# Mutating a nanobody against a helix and strand of acylphosphatase

A helix lying beside a strand presents a binder with a mixed chemical problem. At this site on an acylphosphatase from Gammaproteobacteria, the helix carries acidic groups next to nonpolar side chains, while the strand offers backbone groups that need precisely placed hydrogen-bond partners.

Target sequence: MSHICVKATVSGRVQRVGFRFHTAHEGLKHSLTGYARNEADGSVTVLMCGEERNVEALLAWLVQGPPTANVIQLVHEHVDWQAIDGFSIQ

Starting nanobody sequence: EVQLVESGGGLVQAGGSLRLFCAASGFTFRIYAIAWLRQAPGKRREWVATINNNGNTNYADSVKDRFTISRDNAKNTVSLQMNSLKPEDTAIYFCARLFNTSTADVLSKVDYWGQGTQVTVSS

Computed backbone of the complex, before any changes:
């Protein structure tokens, strides 16, 4: 199984709704490392690294996000591998 | 197992229309961009159209205004409506999954290919 890193940008009502907190929880649940970071434009950037199938699972979850969020757009791209411990909120 | 299965190809006269379908399975379809590419005899595979996970579309200049790409996330299908067909559109048409949703150079971003379906446009 391949290990990959994917960077996603999530747009919509995704800040101040617990989005980063739930994303980090889901990431750890799927044995992924990375981070969830608020951006100045109101979006959230999520880096997720780990087994491809687990990255896909987190990406699928991000389409909806937690019930308190309203995800309007999800874009993602493969990025070079990054050695990161844990799944942080930034 | 990721699968992309194309259908709807065939023989058609110039000026005619065809609709191609791509049935996807084995992955979470709704989060991926899907492209159509084609390869004419003796030529390199070229990009035709892309539909991203959010429904935004892009077309090669050679097919703009004649071809329409669409997706149905409930059925895990992508289609390509091809109108005003020309003999130059004769090719094997491939459905492809892209590993980036926002890409230039679509060919370099393909991670899975279908088997292809032949379209032949007679003069």
């Amino acid at each position: 199984m391949s290990h990959i890193c994917v960077k996603a940008t999530v747009s919509g009502r995704v800040q101040r709704v617990g989005f980063r907190f739930h994303t980090a929880h889901e990431g750890l649940k799927h044995s992924l490392t990375g981070y969830a970071r608020n951006e100045a434009d109101g979006s959230v950037t999520v880096l997720m690294c780990g087994e491809e199938r687990n990255v896909e699972a987190l990406l699928a979850w991000l389409v909806q996000g937690p019930p308190t969020a309203n995800v309007i757009q999800l874009v993602h791209e493969h990025v070079d591998w990054q050695a990161i411990d844990g799944f942080s909120i930034q | 197992e990721v699968q992309l299965v194309e259908s709807g190809g065939g023989l058609v006269q110039a000026g005619g229309s065809l609709r191609l379908f791509c049935a996807a399975s084995g992955f979470t379809f709704r989060i991926y961009a899907i492209a159509w590419l084609r390869q004419a005899p003796g030529k390199r595979r070229e990009w035709v159209a892309t539909i991203n996970n959010n429904g935004n579309t892009n077309y090669a200049d050679s097919v703009k205004d004649r071809f329409t790409i669409s997706r149905d996330n409930a059925k895990n299908t992508v289609s390509l409506q091809m109108n005003s067909l020309k003999p130059e559109d004769t090719a094997i048409y491939f459905c492809a999954r892209l590993f980036n949703t926002s890409t230039a150079d679509v060919l370099s971003k393909v991670d899975y290919w279908g088997q292809g379906t032949q379209v032949t446009v007679s003069s």

Residues are numbered sequentially along each chain, not by an antibody scheme. All structures and outcomes here were computed, and none was confirmed by experiment.

Of the nanobody's binding loops, CDR1 spanned the helix and strand, while CDR2 and CDR3 met the strand between target Gln73 and His78. Each mutant was made from and compared with the reference, the best design up to that point.

## Lysine in place of Arg30

Binder Arg30, in CDR1, only grazed target Ala60 and Val63. With lysine in its place, the binder was predicted to match the reference. Lys30 rested against Val63, suggesting that either long, positive side chain suited this spot. Arginine stayed.

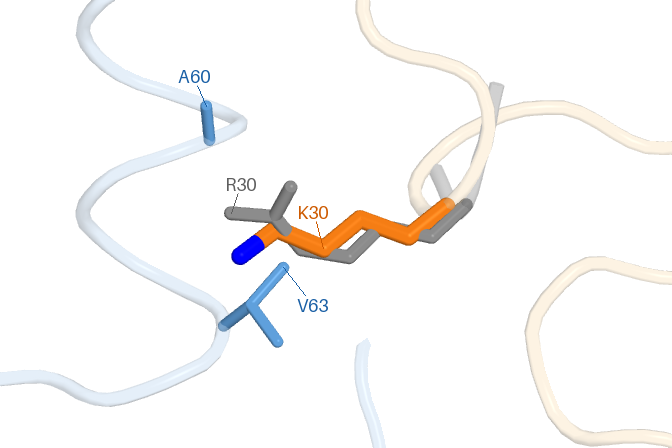
Lysine (orange) in place of binder Arg30 (gray), with target Ala60 and Val63 (blue). Dashes in these pictures mark polar contacts in a single prediction; a bond that most other predictions lack is treated as absent in the text.

## Histidine in place of Asn53

Binder Asn53, in CDR2, hydrogen-bonded to the backbone of target Leu74. When histidine was modeled there, the complex was greatly destabilized. No reliable pose emerged, but a ring may have been unable to reproduce the amide's bonding geometry.

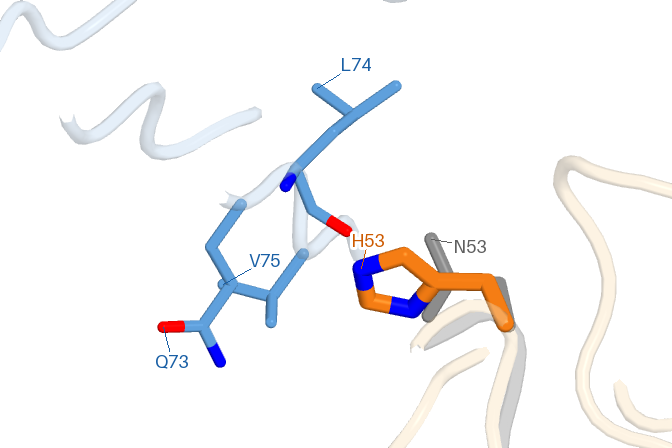
Histidine in place of binder Asn53, overlaid on the reference pose, with target Gln73, Leu74 and Val75.

## Phenylalanine in place of Asn53

This mutation exchanged the same amide, the partner of target Leu74, for a nonpolar ring. Introducing it gave far looser predicted binding, and the nanobody could not be placed with confidence. Phenylalanine's side chain cannot make the original hydrogen bond, and its bulk may have added to the cost.

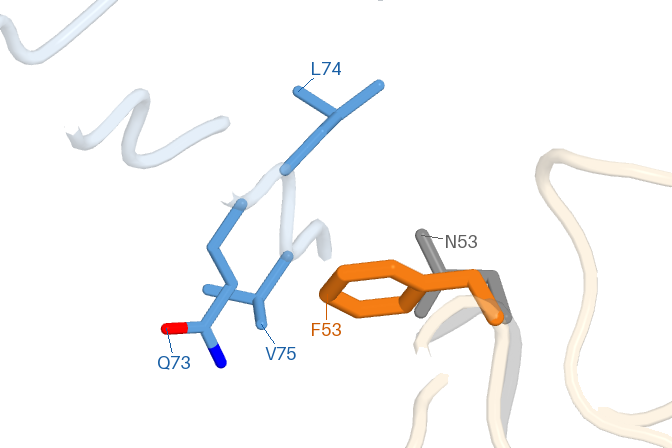
Phenylalanine in place of binder Asn53, overlaid on the reference pose, with target Gln73, Leu74 and Val75.

## Phenylalanine in place of Ile31

Binder Ile31, in CDR1, lay against target Leu59 and Ala60, while its backbone hydrogen-bonded to target His76. When phenylalanine was introduced into the reference, predicted binding was severely weakened. The mutant's pose was uncertain, though the ring was plausibly too large for the space beside the helix.

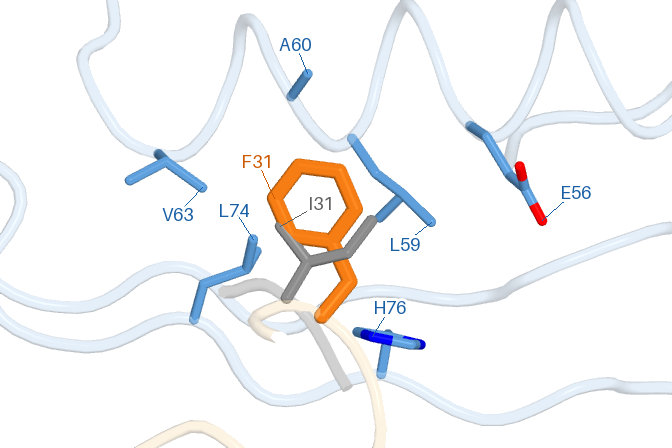
Phenylalanine in place of binder Ile31, with target residues including Leu59, Ala60 and His76.

## Asparagine in place of Phe99

Binder Phe99, in CDR3, leaned on target His78. The model said that asparagine left the interface about as strong as before. Asn99 kept that contact and added a backbone-to-backbone hydrogen bond with His78, so an aromatic ring seemed dispensable. The mutation was not kept.

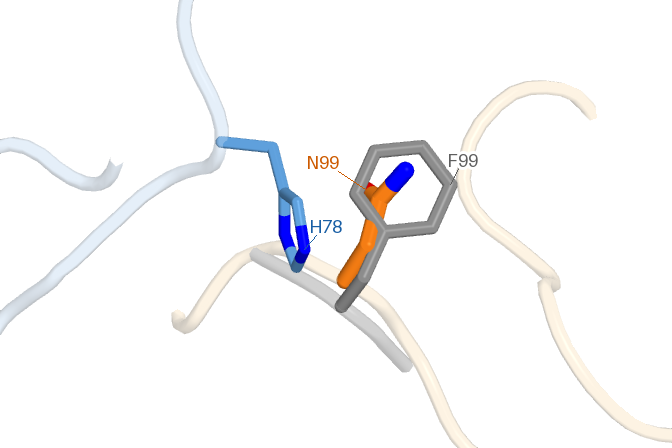
Asparagine in place of binder Phe99, with target His78.

## Arginine in place of Ile31

Here a long, charged side chain replaced the binder isoleucine that touched target Leu59 and Ala60. With this change made, the reference was predicted to be by far the better binder. The mutant had no dependable pose, perhaps because arginine's length and charge were ill suited to a compact nonpolar patch.

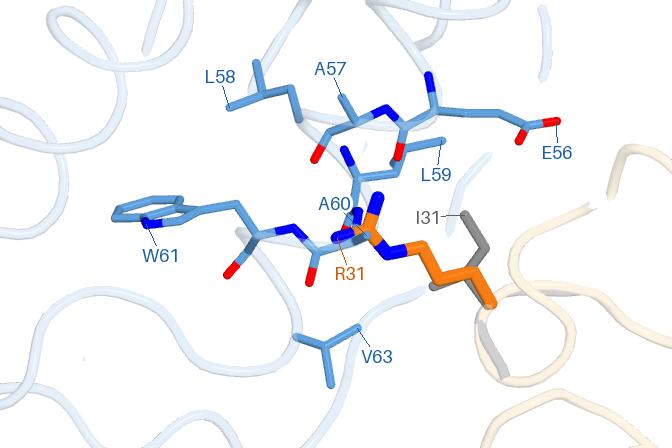
Arginine in place of binder Ile31, overlaid on the reference pose, with target residues including Glu56, Leu59, Ala60 and Val63.

## Asparagine in place of Ser102

Binder Ser102, in CDR3, had no consistent contact with the target. With asparagine in its place, the binder was predicted to outperform the reference, and it became the new reference. Asn102 only brushed target His76, and binder Tyr32 lost its hydrogen bond to target Glu56. These contacts did not explain the gain.

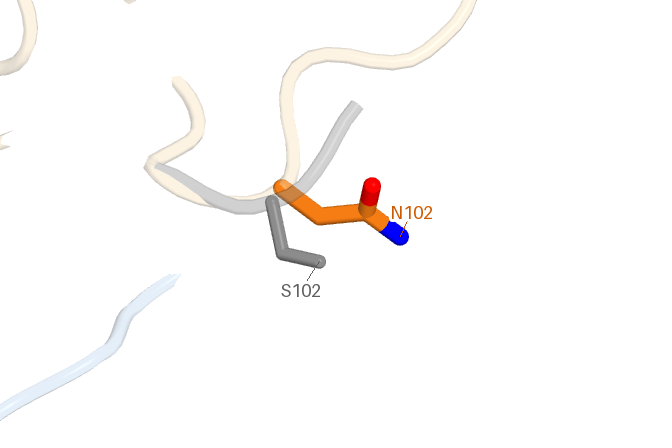
Asparagine in place of binder Ser102, with no target residue near enough to be drawn.

## Glycine in place of Asn100

Binder Asn100, in CDR3, sat against target Glu77 and hydrogen-bonded to the backbone of target His78. When glycine was modeled there, the complex was strongly destabilized.

Gly100 merely skimmed target His76 and Glu77. Binder Tyr32 and Thr101 stopped packing against His76, while binder Phe99 picked up target Ile4 and Val6. Removing the side chain probably both cost an anchor and let the loop shift, since glycine gives the backbone unusual freedom.

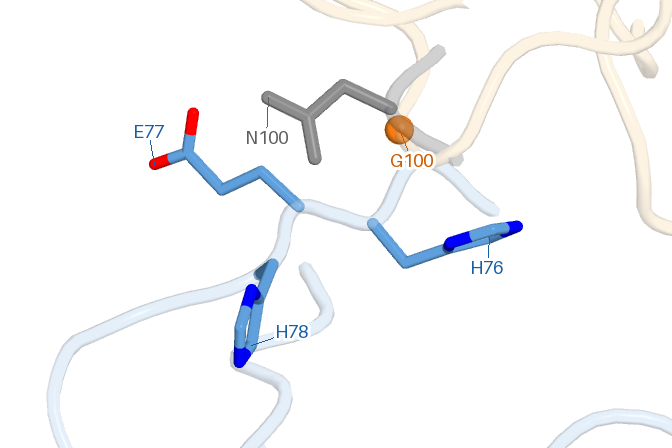
Glycine in place of binder Asn100, with target His76, Glu77 and His78.

## Proline in place of Phe99

Proline replaced the binder phenylalanine that rested on target His78. The predicted result was looser binding.

Pro99 met target His76 instead. Binder Ile31 gained packing against target Glu56 and Ala60, and binder Tyr32 regained its bond to Glu56. However, binder Asn53 lost its bond to target Leu74, and binder Asn100 lost its hold on target Glu77 and His78. Proline's constrained backbone may have pulled the loops out of line with the strand.

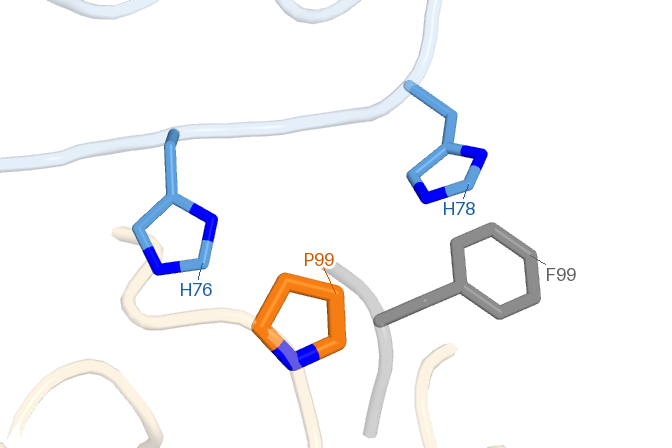
Proline in place of binder Phe99, with target His76 and His78.

## Threonine in place of Phe99

This mutation put a small, branched, polar residue where the binder's ring met target His78. When it was introduced, predicted binding improved, and the mutant, also carrying Asn102, became the reference. Thr99 still lay against His78, so the contacts offered no clear cause. Threonine's preference for an extended backbone may have suited a loop running beside a strand.

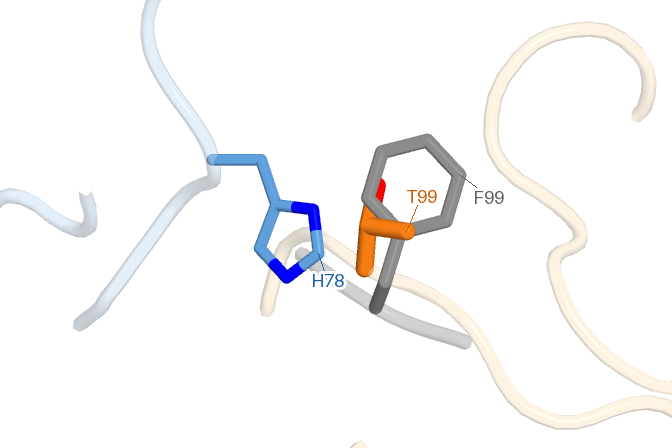
Threonine in place of binder Phe99, with target His78.

## Asparagine in place of Tyr32

In the new reference, binder Tyr32 of CDR1 pressed against target Glu56 and His76. The model said that asparagine weakened the interface. Asn32 made no lasting contact, probably because it was too short to bridge helix and strand as the ring had.

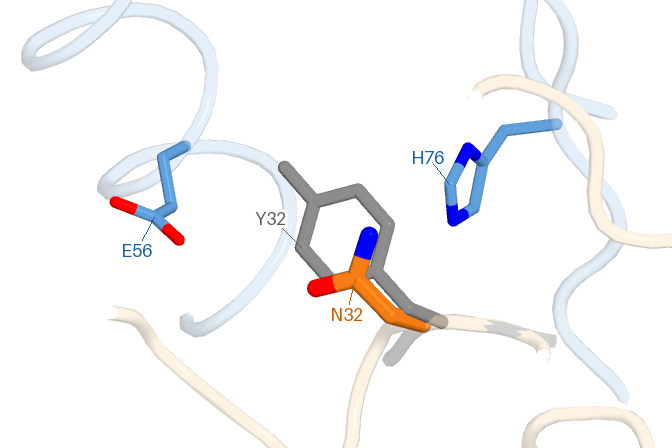
Asparagine in place of binder Tyr32, with target Glu56 and His76.

## Glutamine in place of Thr28

Binder Thr28, in CDR1, touched target Glu56 and bonded to it through its own backbone. Once glutamine went in, the reference was matched in predicted binding. Gln28 kept those contacts and reached target Ala60, while binder Asn54 gained a hydrogen bond to the backbone of target Leu74. The added contacts brought no clear benefit, and threonine stayed.

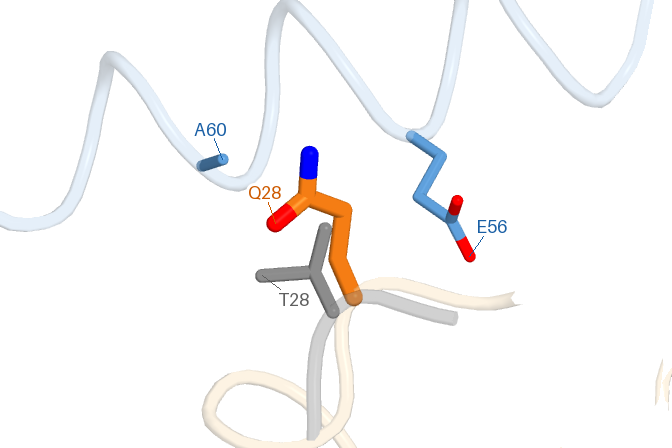
Glutamine in place of binder Thr28, with target Glu56 and Ala60.

## Phenylalanine in place of Asn102

Binder Asn102 now made only glancing contact with target Val75. With phenylalanine in its place, the binder was predicted to underperform the reference. The ring settled against Val75, but binder Asn100 lost its hydrogen bond to the backbone of target His78. Accommodating the bulk may have disturbed the neighboring part of the loop.

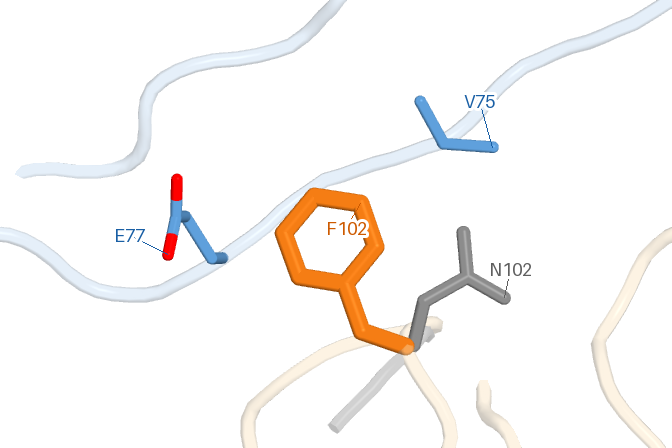
Phenylalanine in place of binder Asn102, with target Val75 and Glu77.

## Aspartate in place of Asn102

Aspartate gave a negative charge to the binder position that grazed target Val75. When it was modeled, the stability of the complex was essentially unaffected. Asp102 touched Val75 just as lightly, suggesting that size and polarity mattered more here than charge. Asparagine was retained.

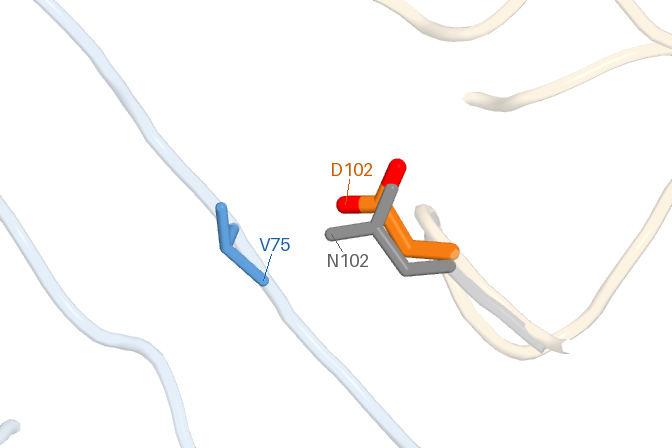
Aspartate in place of binder Asn102, with target Val75.

## Serine in place of Asn53

Serine shortened the binder side chain that bonded to the backbone of target Leu74. Introducing it led to much looser predicted binding, with no trustworthy pose. A hydroxyl can form hydrogen bonds, but this one may have fallen short of the strand.

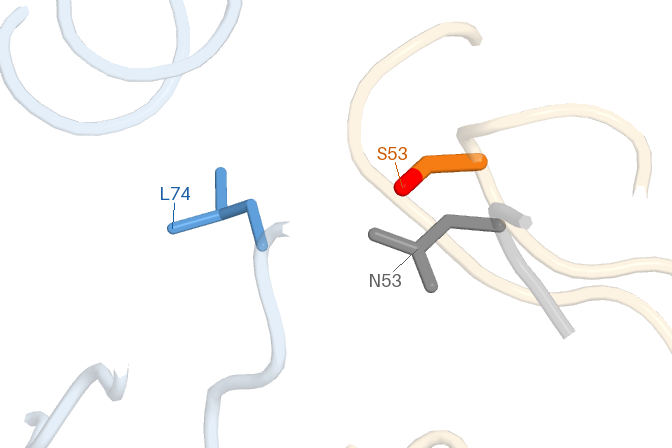
Serine in place of binder Asn53, with target Leu74.

## Glutamate in place of Thr101

Binder Thr101, in CDR3, nestled against target Val75 and His76, and bonded to the His76 backbone through both its backbone and its hydroxyl. When glutamate was introduced, predicted binding was sharply weakened. The pose was unresolved, but a long, charged side chain probably could not fit so close to the strand.

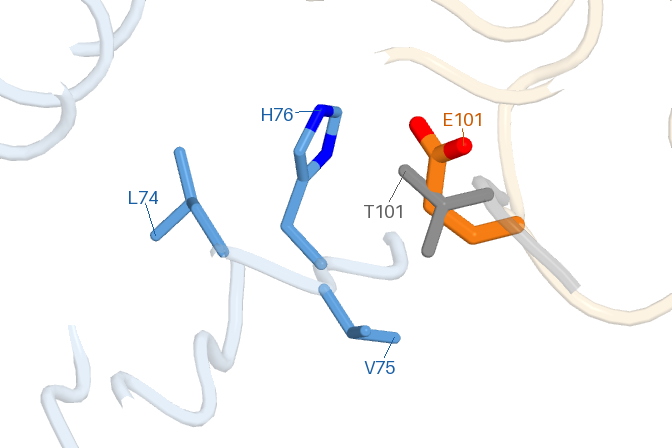
Glutamate in place of binder Thr101, with target Leu74, Val75 and His76.

## Aspartate in place of Thr101

A shorter acid replaced the same binder threonine beside target Val75 and His76. The model said that this greatly weakened the interface, and it gave no convincing pose. Length alone therefore seemed an incomplete explanation: neither carboxylate can donate a hydrogen bond as threonine's hydroxyl does.

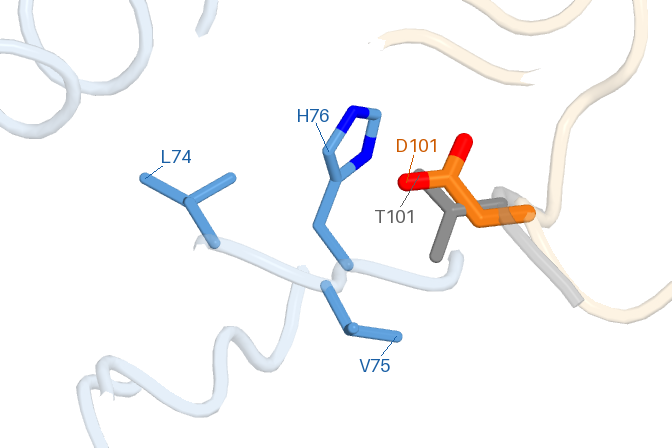
Aspartate in place of binder Thr101, with target Leu74, Val75 and His76.

## Aspartate in place of Asn53

Aspartate closely resembles the binder asparagine that bonded to the backbone of target Leu74. With this exchange made, the reference remained much the better predicted binder, and the mutant's placement was uncertain. Asparagine probably donated a hydrogen bond to the backbone carbonyl, which a charged aspartate side chain cannot do despite its similar shape.

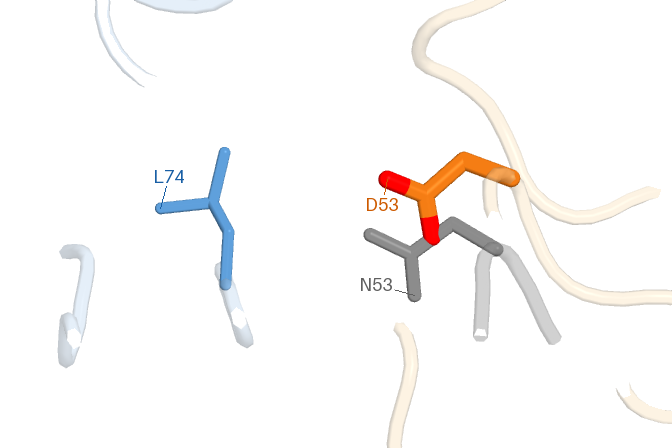
Aspartate in place of binder Asn53, with target Leu74.

## Valine in place of Ile31

In the reference, binder Ile31 touched target Leu59 and bonded through its backbone to target His76. With valine in its place, the binder was predicted to outperform the reference, and the mutation was kept.

Val31 preserved that bond and lay against both Leu59 and Ala60 of the target. Binder Asn54 gained a hydrogen bond to the backbone of target Leu74, although binder Tyr32 and Thr101 no longer packed against His76. A slightly smaller branched side chain may have seated better on the helix, consistent with the results for phenylalanine and arginine.

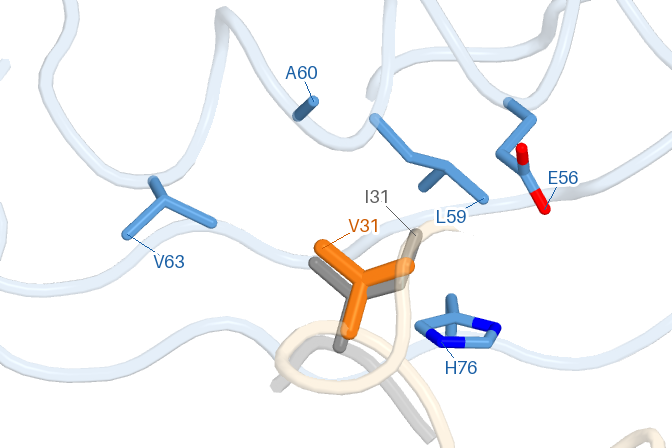
Valine in place of binder Ile31, with target Glu56, Leu59, Ala60, Val63 and His76.

## What this target wants from a binder

The best design combined valine in place of Ile31, threonine in place of Phe99 and asparagine in place of Ser102. It ranked far above the start in predicted binding, with a confidently modeled interface.

Final sequence: EVQLVESGGGLVQAGGSLRLFCAASGFTFRVYAIAWLRQAPGKRREWVATINNNGNTNYADSVKDRFTISRDNAKNTVSLQMNSLKPEDTAIYFCARLTNTNTADVLSKVDYWGQGTQVTVSS

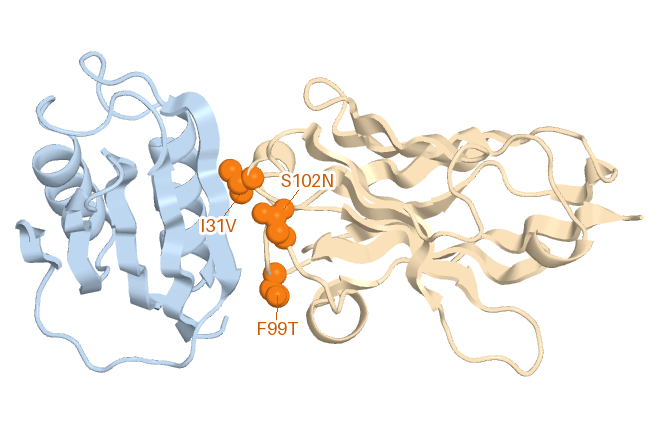
The whole final complex, with the target pale blue, the binder pale orange and the side chains that differ from the start as orange spheres.

Along the target strand, the predictions favored compact hydrogen-bond donors: binder Asn53 against the backbone of target Leu74, and binder Thr101 against that of target His76. They also favored keeping binder Asn100 beside target Glu77, with threonine at binder position 99 against target His78 and asparagine or aspartate at binder position 102.

On the helix, they favored a small, branched, nonpolar residue at binder position 31 against target Leu59 and Ala60, and the reach of binder Tyr32 toward target Glu56. Binder Arg97 formed a salt bridge with target Glu52 in the final model, though its contribution was untested. Binder positions 28 and 30 tolerated the polar replacements tried.

Within the binder, the predictions argued against long or bulky side chains at 31, asparagine at 32, every replacement tried at 53, proline at 99, glycine at 100, acids at 101 and phenylalanine at 102. In general, they favored a close fit to the target strand over extra packing gained at its expense.